Biochemist: A leucine sits between a glycine and a tyrosine in a loop of our target, a ferritin-like diiron domain-containing protein. An 80-residue minibinder is modelled against that loop and the C-terminal tail.

Target: MAQNNEQLQELLDGLNEDLAHEYAATIMYTYHASVVSGLYRSLLKPFFEDEINDEIGHAQYLSEKIKTLGGTPTTTPAKVEQLTDVKAMLEATLKAETETIERYEKRKQQASELGYTELVVELEDMIADETKHQEETQRLLADSSFF

Starting binder: GYNYSAEELYDIAKRRYPGVDLDEIAERFDKMPDDEKAEAKAEAQEAKRNGAKPPDDSDEAYFEWARNLFILLMAYRLSQ

The two are predicted to dock like this:
């Protein structure tokens, strides 16, 4: 009915927002890994690089799902800031991870309301991935011996 | 970090990461090109302006702080 069509469109719009942010995260980690310098580079270059494959995997899944559900997957990433301060890079990472988890929790509710159980399961897996990295980022920032 | 002396940073590294060869990490830092070591010293001086506690105001004390922060960070990385 018209209500279910509106719910599907809202889900597709949300999944495209999520996809745009997965592309932005890929760009952000690539950029930060490339430009991080000084005492923290040996720690943080691999820290940022290790996340790139997960974000690409999420983007691949979301693109396929959007197409399958009748949408058109975006090719436009969300905005990425060009930061060079190490603590600011980590704070931006933590903020982005936190916002991504919030979006996926909302997307999970939207997918559940439409009965898309497989999408709910995959969104939960993505939440788990982001939460693990969020917690590690938070531990680094909170450790006064590091910063 | 800013709230720790050079000595405290080394002691933290030793206590937290007992399986890591801290002498080898120190050698990596010591063999760095001079321009990279100068960058490490500049970071230590900036940390002092932000409240860090080196043992005195000498250039040597600032460099030792940066060296031991590097040791702590690398010991963490190698223990992951």
């Amino acid at each position: 009915m018209a209500q279910n069509n509106e719910q599907l469109q809202e889900l597709l719009d949300g999944l495209n927002e999520d996809l745009a942010h997965e592309y932005a995260a890929t760009i952000m980690y690539t950029y930060h890994a490339s430009v991080v310098s000084g005492l923290y580079r040996s720690l943080l270059k691999p820290f940022f690089e290790d996340e790139i494959n997960d974000e690409i995997g999420h983007a691949q899944y979301l693109s396929e799902k959007i197409k399958t559900l009748g949408g058109t997957p975006t090719t436009t990433p969300a905005k990425v800031e060009q930061l060079t301060d190490v603590k600011a890079m980590l704070e931006a990472t933590l903020k982005a991870e936190t916002e991504t988890i919030e979006r996926y929790e909302k997307r999970k509710q939207q997918a559940s309301e439409l009965g898309y159980t497989e999408l709910v399961v995959e969104l939960e897996d993505m939440i788990a991935d982001e939460t693990k990295h969020q917690e590690e980022t938070q531990r680094l920032l909170a450790d006064s011996s590091f910063f | 970090g800013y709230n720790y002396s050079a000595e405290e940073l080394y002691d933290i590294a030793k206590r937290r990461y007992p399986g890591v060869d801290l002498d080898e990490i120190a050698e990596r830092f010591d063999k760095m090109p001079d321009d990279e070591k100068a960058e490490a010293k500049a970071e230590a001086q900036e940390a002092k302006r932000n409240g860090a506690k080196p043992p005195d105001d000498s250039d040597e004390a600032y460099f030792e702080w940066a060296r031991n922060l590097f040791i702590l960070l690398m010991a963490y990385r190698l223990s992951q």

Structural biologist: All the structures and binding effects here come from computation, not measurement.

Biochemist: Would you expect the binder mutations F63->L and L72->N to destabilise the complex?

Structural biologist: No, the pair likely stabilises it. In helix 4, L72 rests against the target's S145 and F146, which N72 only grazes, while position 63 has no steady contact either way. Elsewhere, binder Y2 picks up target F147, and binder L69 picks up target Y40 and F146. Neither mutation can take sole credit. This becomes the parent, the best design so far, on which the next round builds.

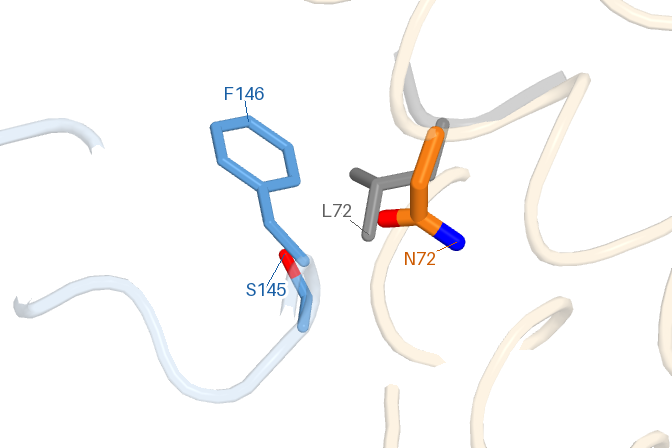
L72->N beside target S145 and F146, with the old side chain gray, the new one orange and target residues blue. In every panel, a dashed line is a polar contact in that particular model; the description keeps to bonds found in a majority of the models.

Biochemist: Does P54->I improve recognition of the target?

Structural biologist: Yes, predicted recognition improves, and I54 carries forward. Neither residue at this loop position makes steady contact with the target, and binder Y2 actually loses target F147, so the contacts don't explain the gain.

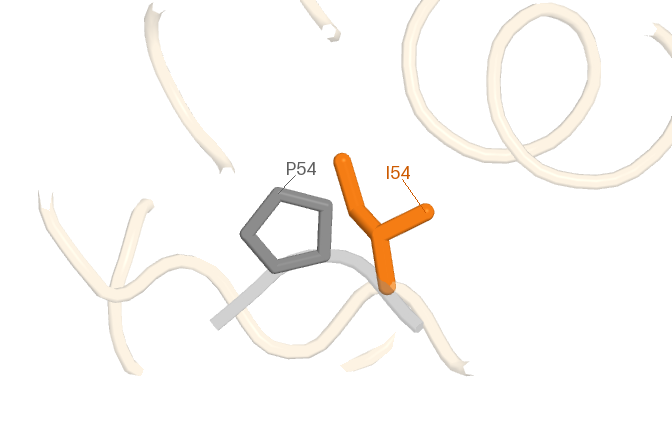
P54->I, with no target residue close enough to be drawn.

Biochemist: Verdict on E39->P?

Structural biologist: Highly detrimental in the prediction, so the parent stands. The binder's E39, in helix 3, lies against target S37 and G38, hydrogen-bonding to S37 and the G38 backbone. Proline merely brushes G38. It cannot replace those bonds and may also distort the helix.

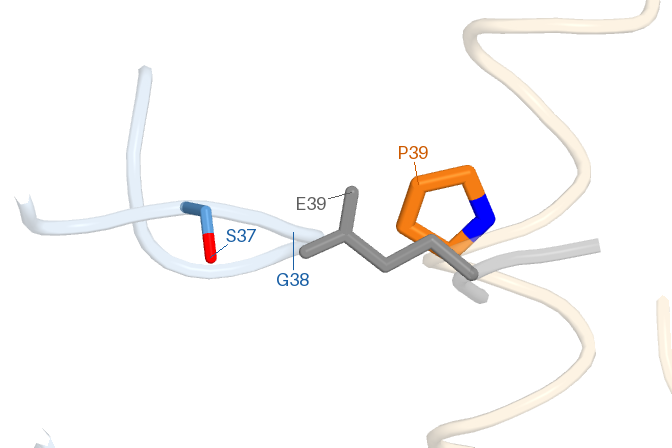
E39->P beside target S37 and G38.

Biochemist: Might A66->M with F70->S make this a weaker binder?

Structural biologist: Yes, predicted to be far weaker, and the pair is dropped. In the parent, both helix 4 residues touch the target's loop leucine, L39. The variant has no reliable placement on the target. Methionine may crowd the leucine, or serine may remove part of its hydrophobic cover.

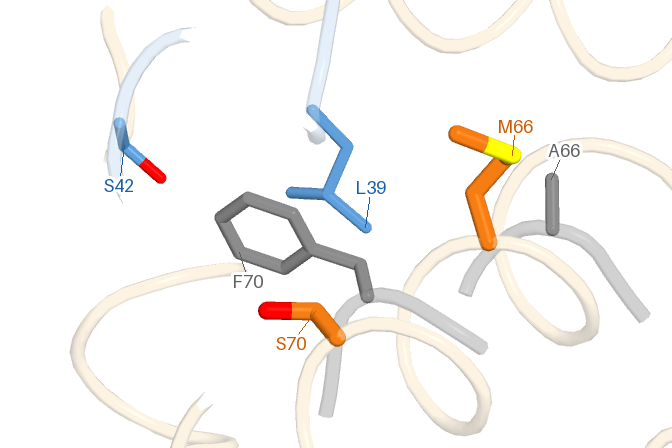
F70->S and A66->M near target L39 and S42.

Biochemist: Can you tell me whether R77->N damages the interface?

Structural biologist: Yes, binding likely suffers, so the parent keeps arginine. From helix 4, R77 lies across target L43 and P46, whereas asparagine reaches only L43. I infer that a short, neutral side chain serves this helical patch less well.

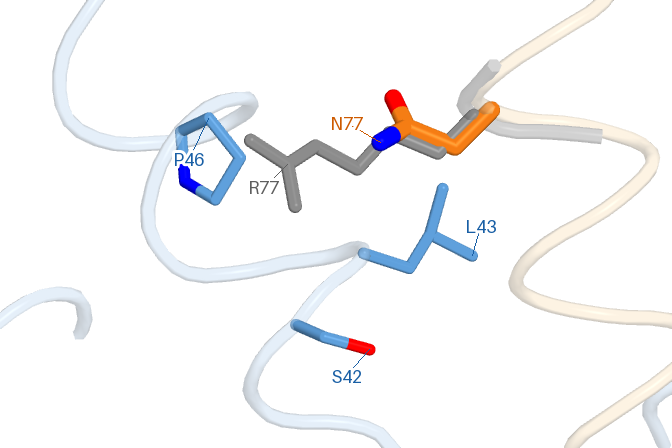
R77->N near target S42, L43 and P46.

Biochemist: Would you expect L69->Y and M74->Q to destabilise the complex?

Structural biologist: Yes, it is likely severely destabilised, and neither is kept. In helix 4, L69 meets target Y40 and M74 meets target S42. The variant's binding arrangement is too uncertain to read. Added bulk at 69 or added polarity at 74 could be responsible.

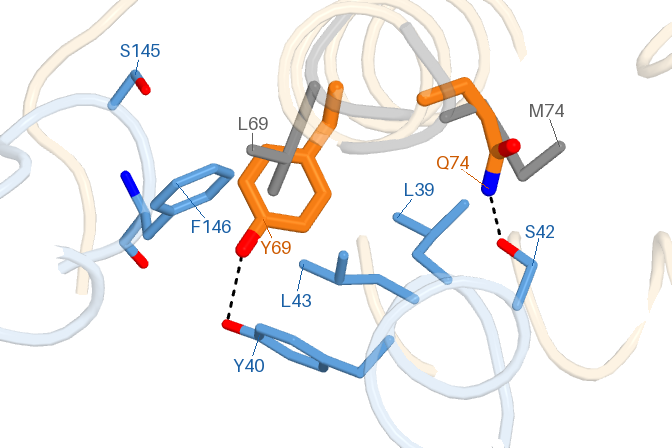
L69->Y and M74->Q near target L39, Y40, S42 and F146.

Biochemist: Do Y76->M and R77->H improve recognition?

Structural biologist: No, predicted recognition worsens sharply, and the parent stays. Binder Y76, in helix 4, nestles against target L43, L140 and F146, with R77 alongside on L43 and P46. No trustworthy complex emerges for the variant. Losing the broad ring or the long, charged neighbour could each matter.

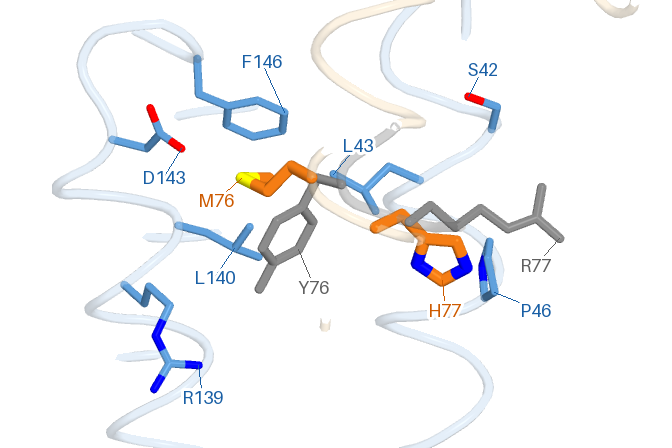
Y76->M and R77->H near target L43, P46, L140 and F146.

Biochemist: Verdict on F29->V with E43->K?

Structural biologist: Predicted to be very detrimental, so both are discarded. F29, in helix 2, touches target L39, but valine makes no lasting contact. Binder E43, in helix 3, lies on target G38 and L39 and hydrogen-bonds to the L39 backbone; lysine meets target Y40 instead. Binder A66 also loses L39, and binder G1 loses its backbone bond to target S145. Together, the mutations seem to loosen the hold around the leucine.

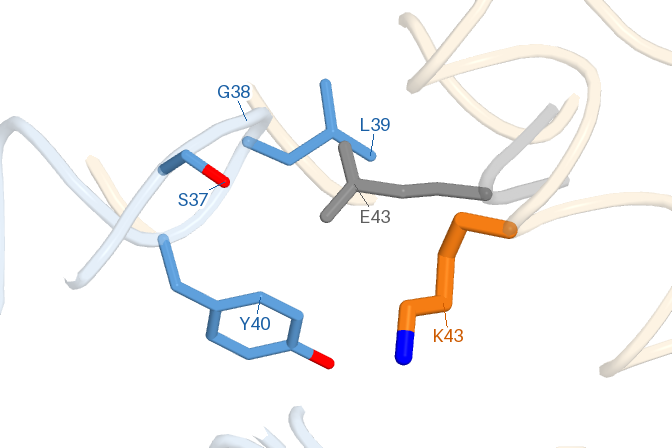
E43->K beside target G38, L39 and Y40.

Biochemist: I wonder whether L9->F weakens the binder.

Structural biologist: Yes, predicted binding is weaker, so leucine stays. Both side chains touch target S145 from helix 1. Binder N72 gains hydrogen bonds to that serine, but binder G1 loses its backbone bond there, and binder L73 loses target L39. The larger ring may shift the fit.

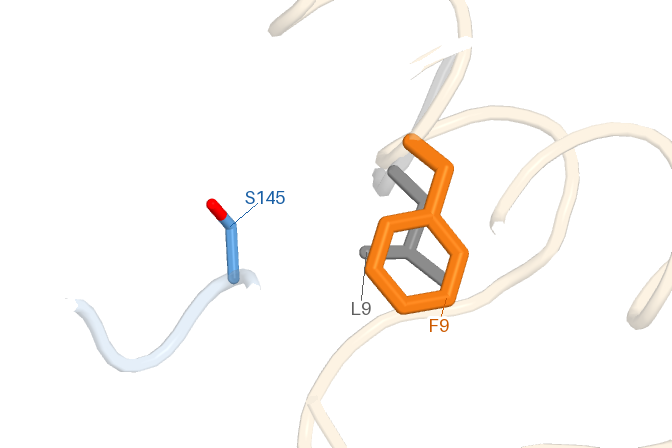
L9->F beside target S145.

Biochemist: Do I12->W and E43->N damage the interface?

Structural biologist: Yes, binding likely suffers badly, and the parent is unchanged. W12 touches target S145 from helix 1, as isoleucine does, but binder L9 loses that serine and binder Y4 loses target S144. N43 only skims the target loop, without glutamate's bond to the L39 backbone. Either crowding at the tail or shorter reach at the loop could explain it.

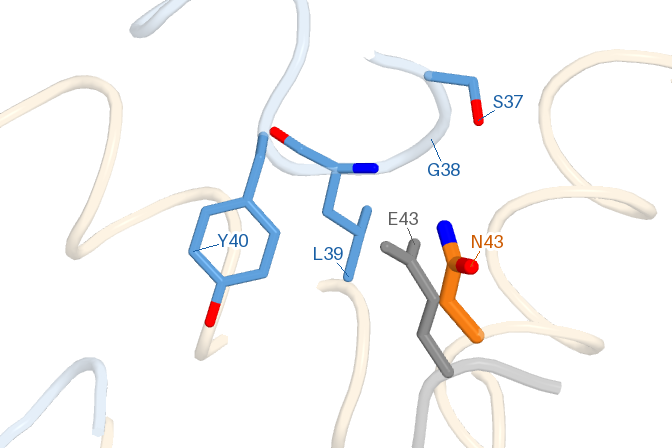
E43->N beside target S37, G38, L39 and Y40.

Biochemist: Would you expect A40->Y to destabilise the complex?

Structural biologist: Yes, it is likely destabilised, so alanine remains. The binder's A40, in helix 3, sits against target L39. Tyrosine touches G38 as well, but binder E39 no longer rests on target S37, and binder L69 loses the target's Y40. The ring probably takes up room its neighbours need to settle.

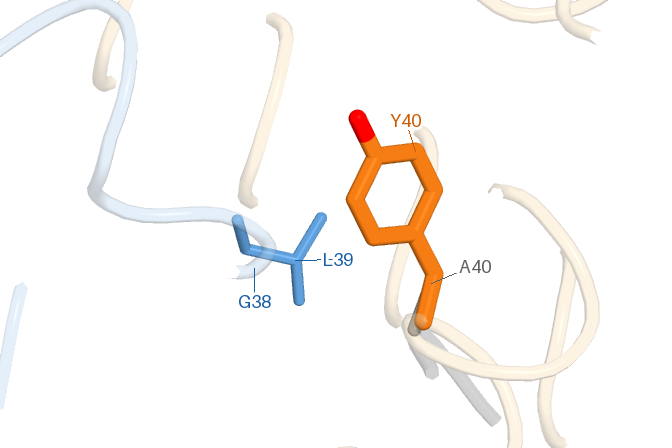
A40->Y beside target G38 and L39.

Biochemist: Does G1->Y improve recognition?

Structural biologist: No, modelled recognition worsens, and glycine is retained. At the binder's N-terminus, G1 forms backbone-to-backbone hydrogen bonds with target S144 and S145. Tyrosine trades them for contact with target F146 and F147. Backbone pairing appears to be worth more here than aromatic contact.

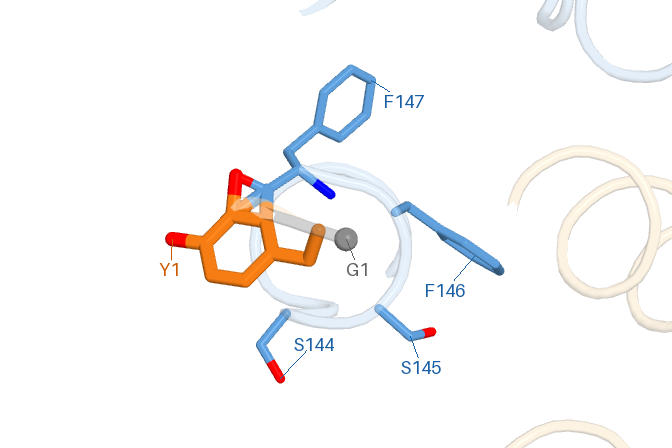
G1->Y beside target S144, S145, F146 and F147.

Biochemist: Verdict on Y4->W?

Structural biologist: Roughly neutral in the prediction, so the parent keeps tyrosine. In the N-terminal loop, Y4 hydrogen-bonds to target S144 and lies against S144 and S145. Tryptophan lets go of S145 but holds S144, bonding to its backbone too. Binder G1 gains a backbone bond to target F146, and binder Y2 regains target F147. Either hydrogen-bonding aromatic seems to serve.

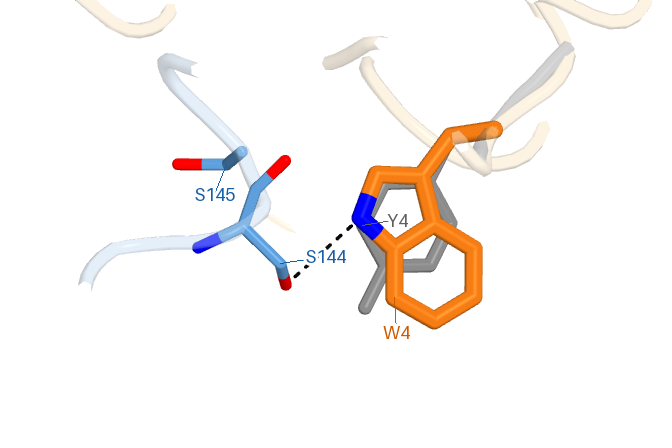
Y4->W beside target S144 and S145.

Biochemist: Might R16->L with E39->Q weaken the binder?

Structural biologist: Yes, the model makes it much weaker, and neither carries forward. R16, in helix 1, forms a salt bridge with target D143 and a hydrogen bond to S145; leucine keeps no steady contact. Binder Q39 still bonds to target S37 but loses the bond to the G38 backbone, and binder I12 loses target S145. The missing salt bridge is a plausible cause, though it isn't isolated.

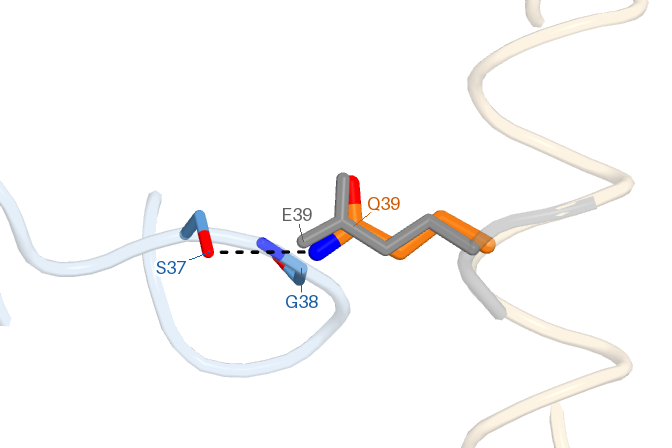
E39->Q beside target S37 and G38.

Biochemist: Would you say R16->H and Y76->L damage the interface?

Structural biologist: Yes, binding likely suffers heavily, leaving the parent in place. The variant cannot be positioned with confidence. Histidine, shorter and mostly uncharged, may fail to replace arginine at target D143, while leucine may cover target L43, L140 and F146 less well than tyrosine.

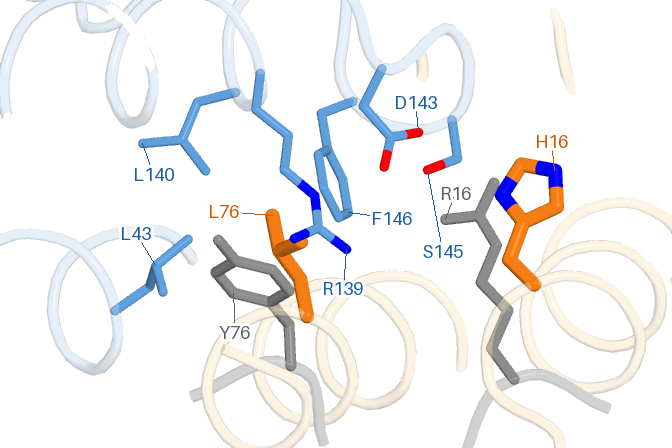
Y76->L and R16->H near target L43, L140, D143 and F146.

Biochemist: Would you expect R16->K and R77->K to destabilise the complex?

Structural biologist: No, it is likely stabilised, and this becomes the parent. K16 keeps the salt bridge to target D143, without arginine's bond to S145. K77 gives up target P46, keeps L43, and lies against S42, hydrogen-bonding to its backbone. Binder Y2 gains target F147 and binder L69 gains target L39, while binder L73 loses target L43. Lysine preserves the charge and most of the reach at both positions, but I can't say which brings the gain.

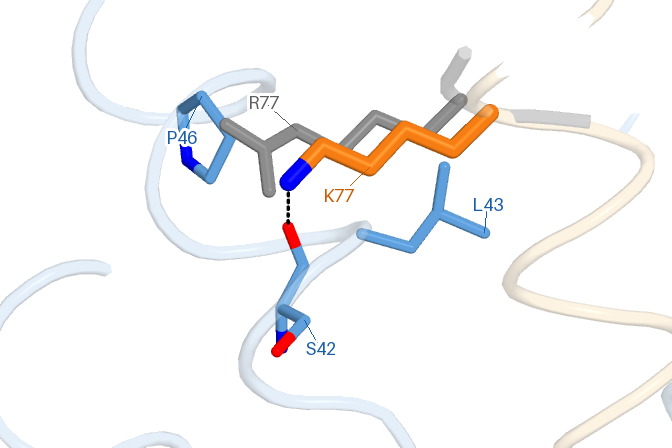
R77->K beside target S42, L43 and P46.

Biochemist: Do N72->E and L73->E improve recognition?

Structural biologist: No, predicted recognition is far worse, with no dependable bound arrangement, and both are rejected. N72 only grazes target S145 and F146, but L73, beside it in helix 4, contacts target L39, Y40 and F146. A charge among those hydrophobic groups is probably costly, although E72 may contribute.

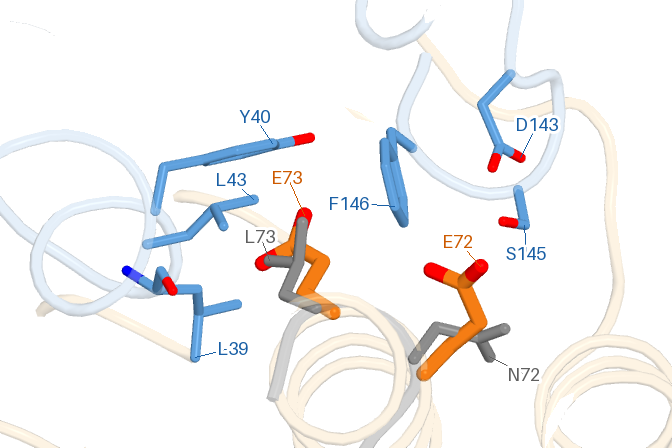
L73->E and N72->E, laid onto the parent's pose, near target L39, Y40, S145 and F146.

Biochemist: Verdict on Y76->R?

Structural biologist: Strongly detrimental in the model, so tyrosine stays. Arginine still touches target L43 and F146 and adds salt bridges to E136 and D143, but loses L140. The new charge pairs apparently cannot replace an aromatic ring on this hydrophobic patch, which also fits the rounds with methionine and leucine here.

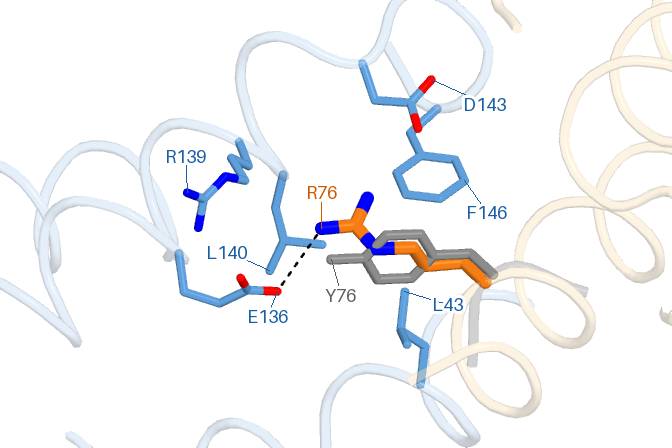
Y76->R near target L43, E136, L140, D143 and F146.

Biochemist: Which design is best overall?

Structural biologist: The one carrying R16->K, P54->I, F63->L, L72->N and R77->K. It is predicted to bind far better than the start, with a confidently modelled interface.

Final binder: GYNYSAEELYDIAKRKYPGVDLDEIAERFDKMPDDEKAEAKAEAQEAKRNGAKIPDDSDEAYLEWARNLFINLMAYKLSQ

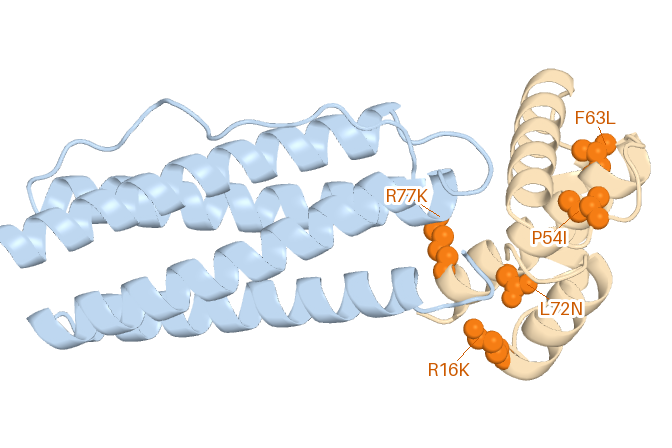
The final complex, with the target pale blue, the binder pale orange and side chains that differ from the start as orange spheres.

Biochemist: So what does this target want from a binder?

Structural biologist: The predictions favor a snug hydrophobic surround for target L39, built from binder F29, A40, A66, L69, F70 and L73, with alanine rather than a bulky ring at 40. Binder glutamates 39 and 43 hydrogen-bond to that same loop. Binder Y76 supplies the aromatic ring for target L43, L140 and F146. Long, positive side chains suit binder position 16, facing target D143, and position 77, by target S42 and L43. The target's tail favors backbone pairing with binder G1 and tyrosine or tryptophan at position 4.

Several of these preferences rest on paired mutations and are less certain. The predictions argue against proline at binder position 39, aromatic bulk at 1, 9 or 40, a short neutral residue at 77, and charge in place of Y76 or, probably, L73.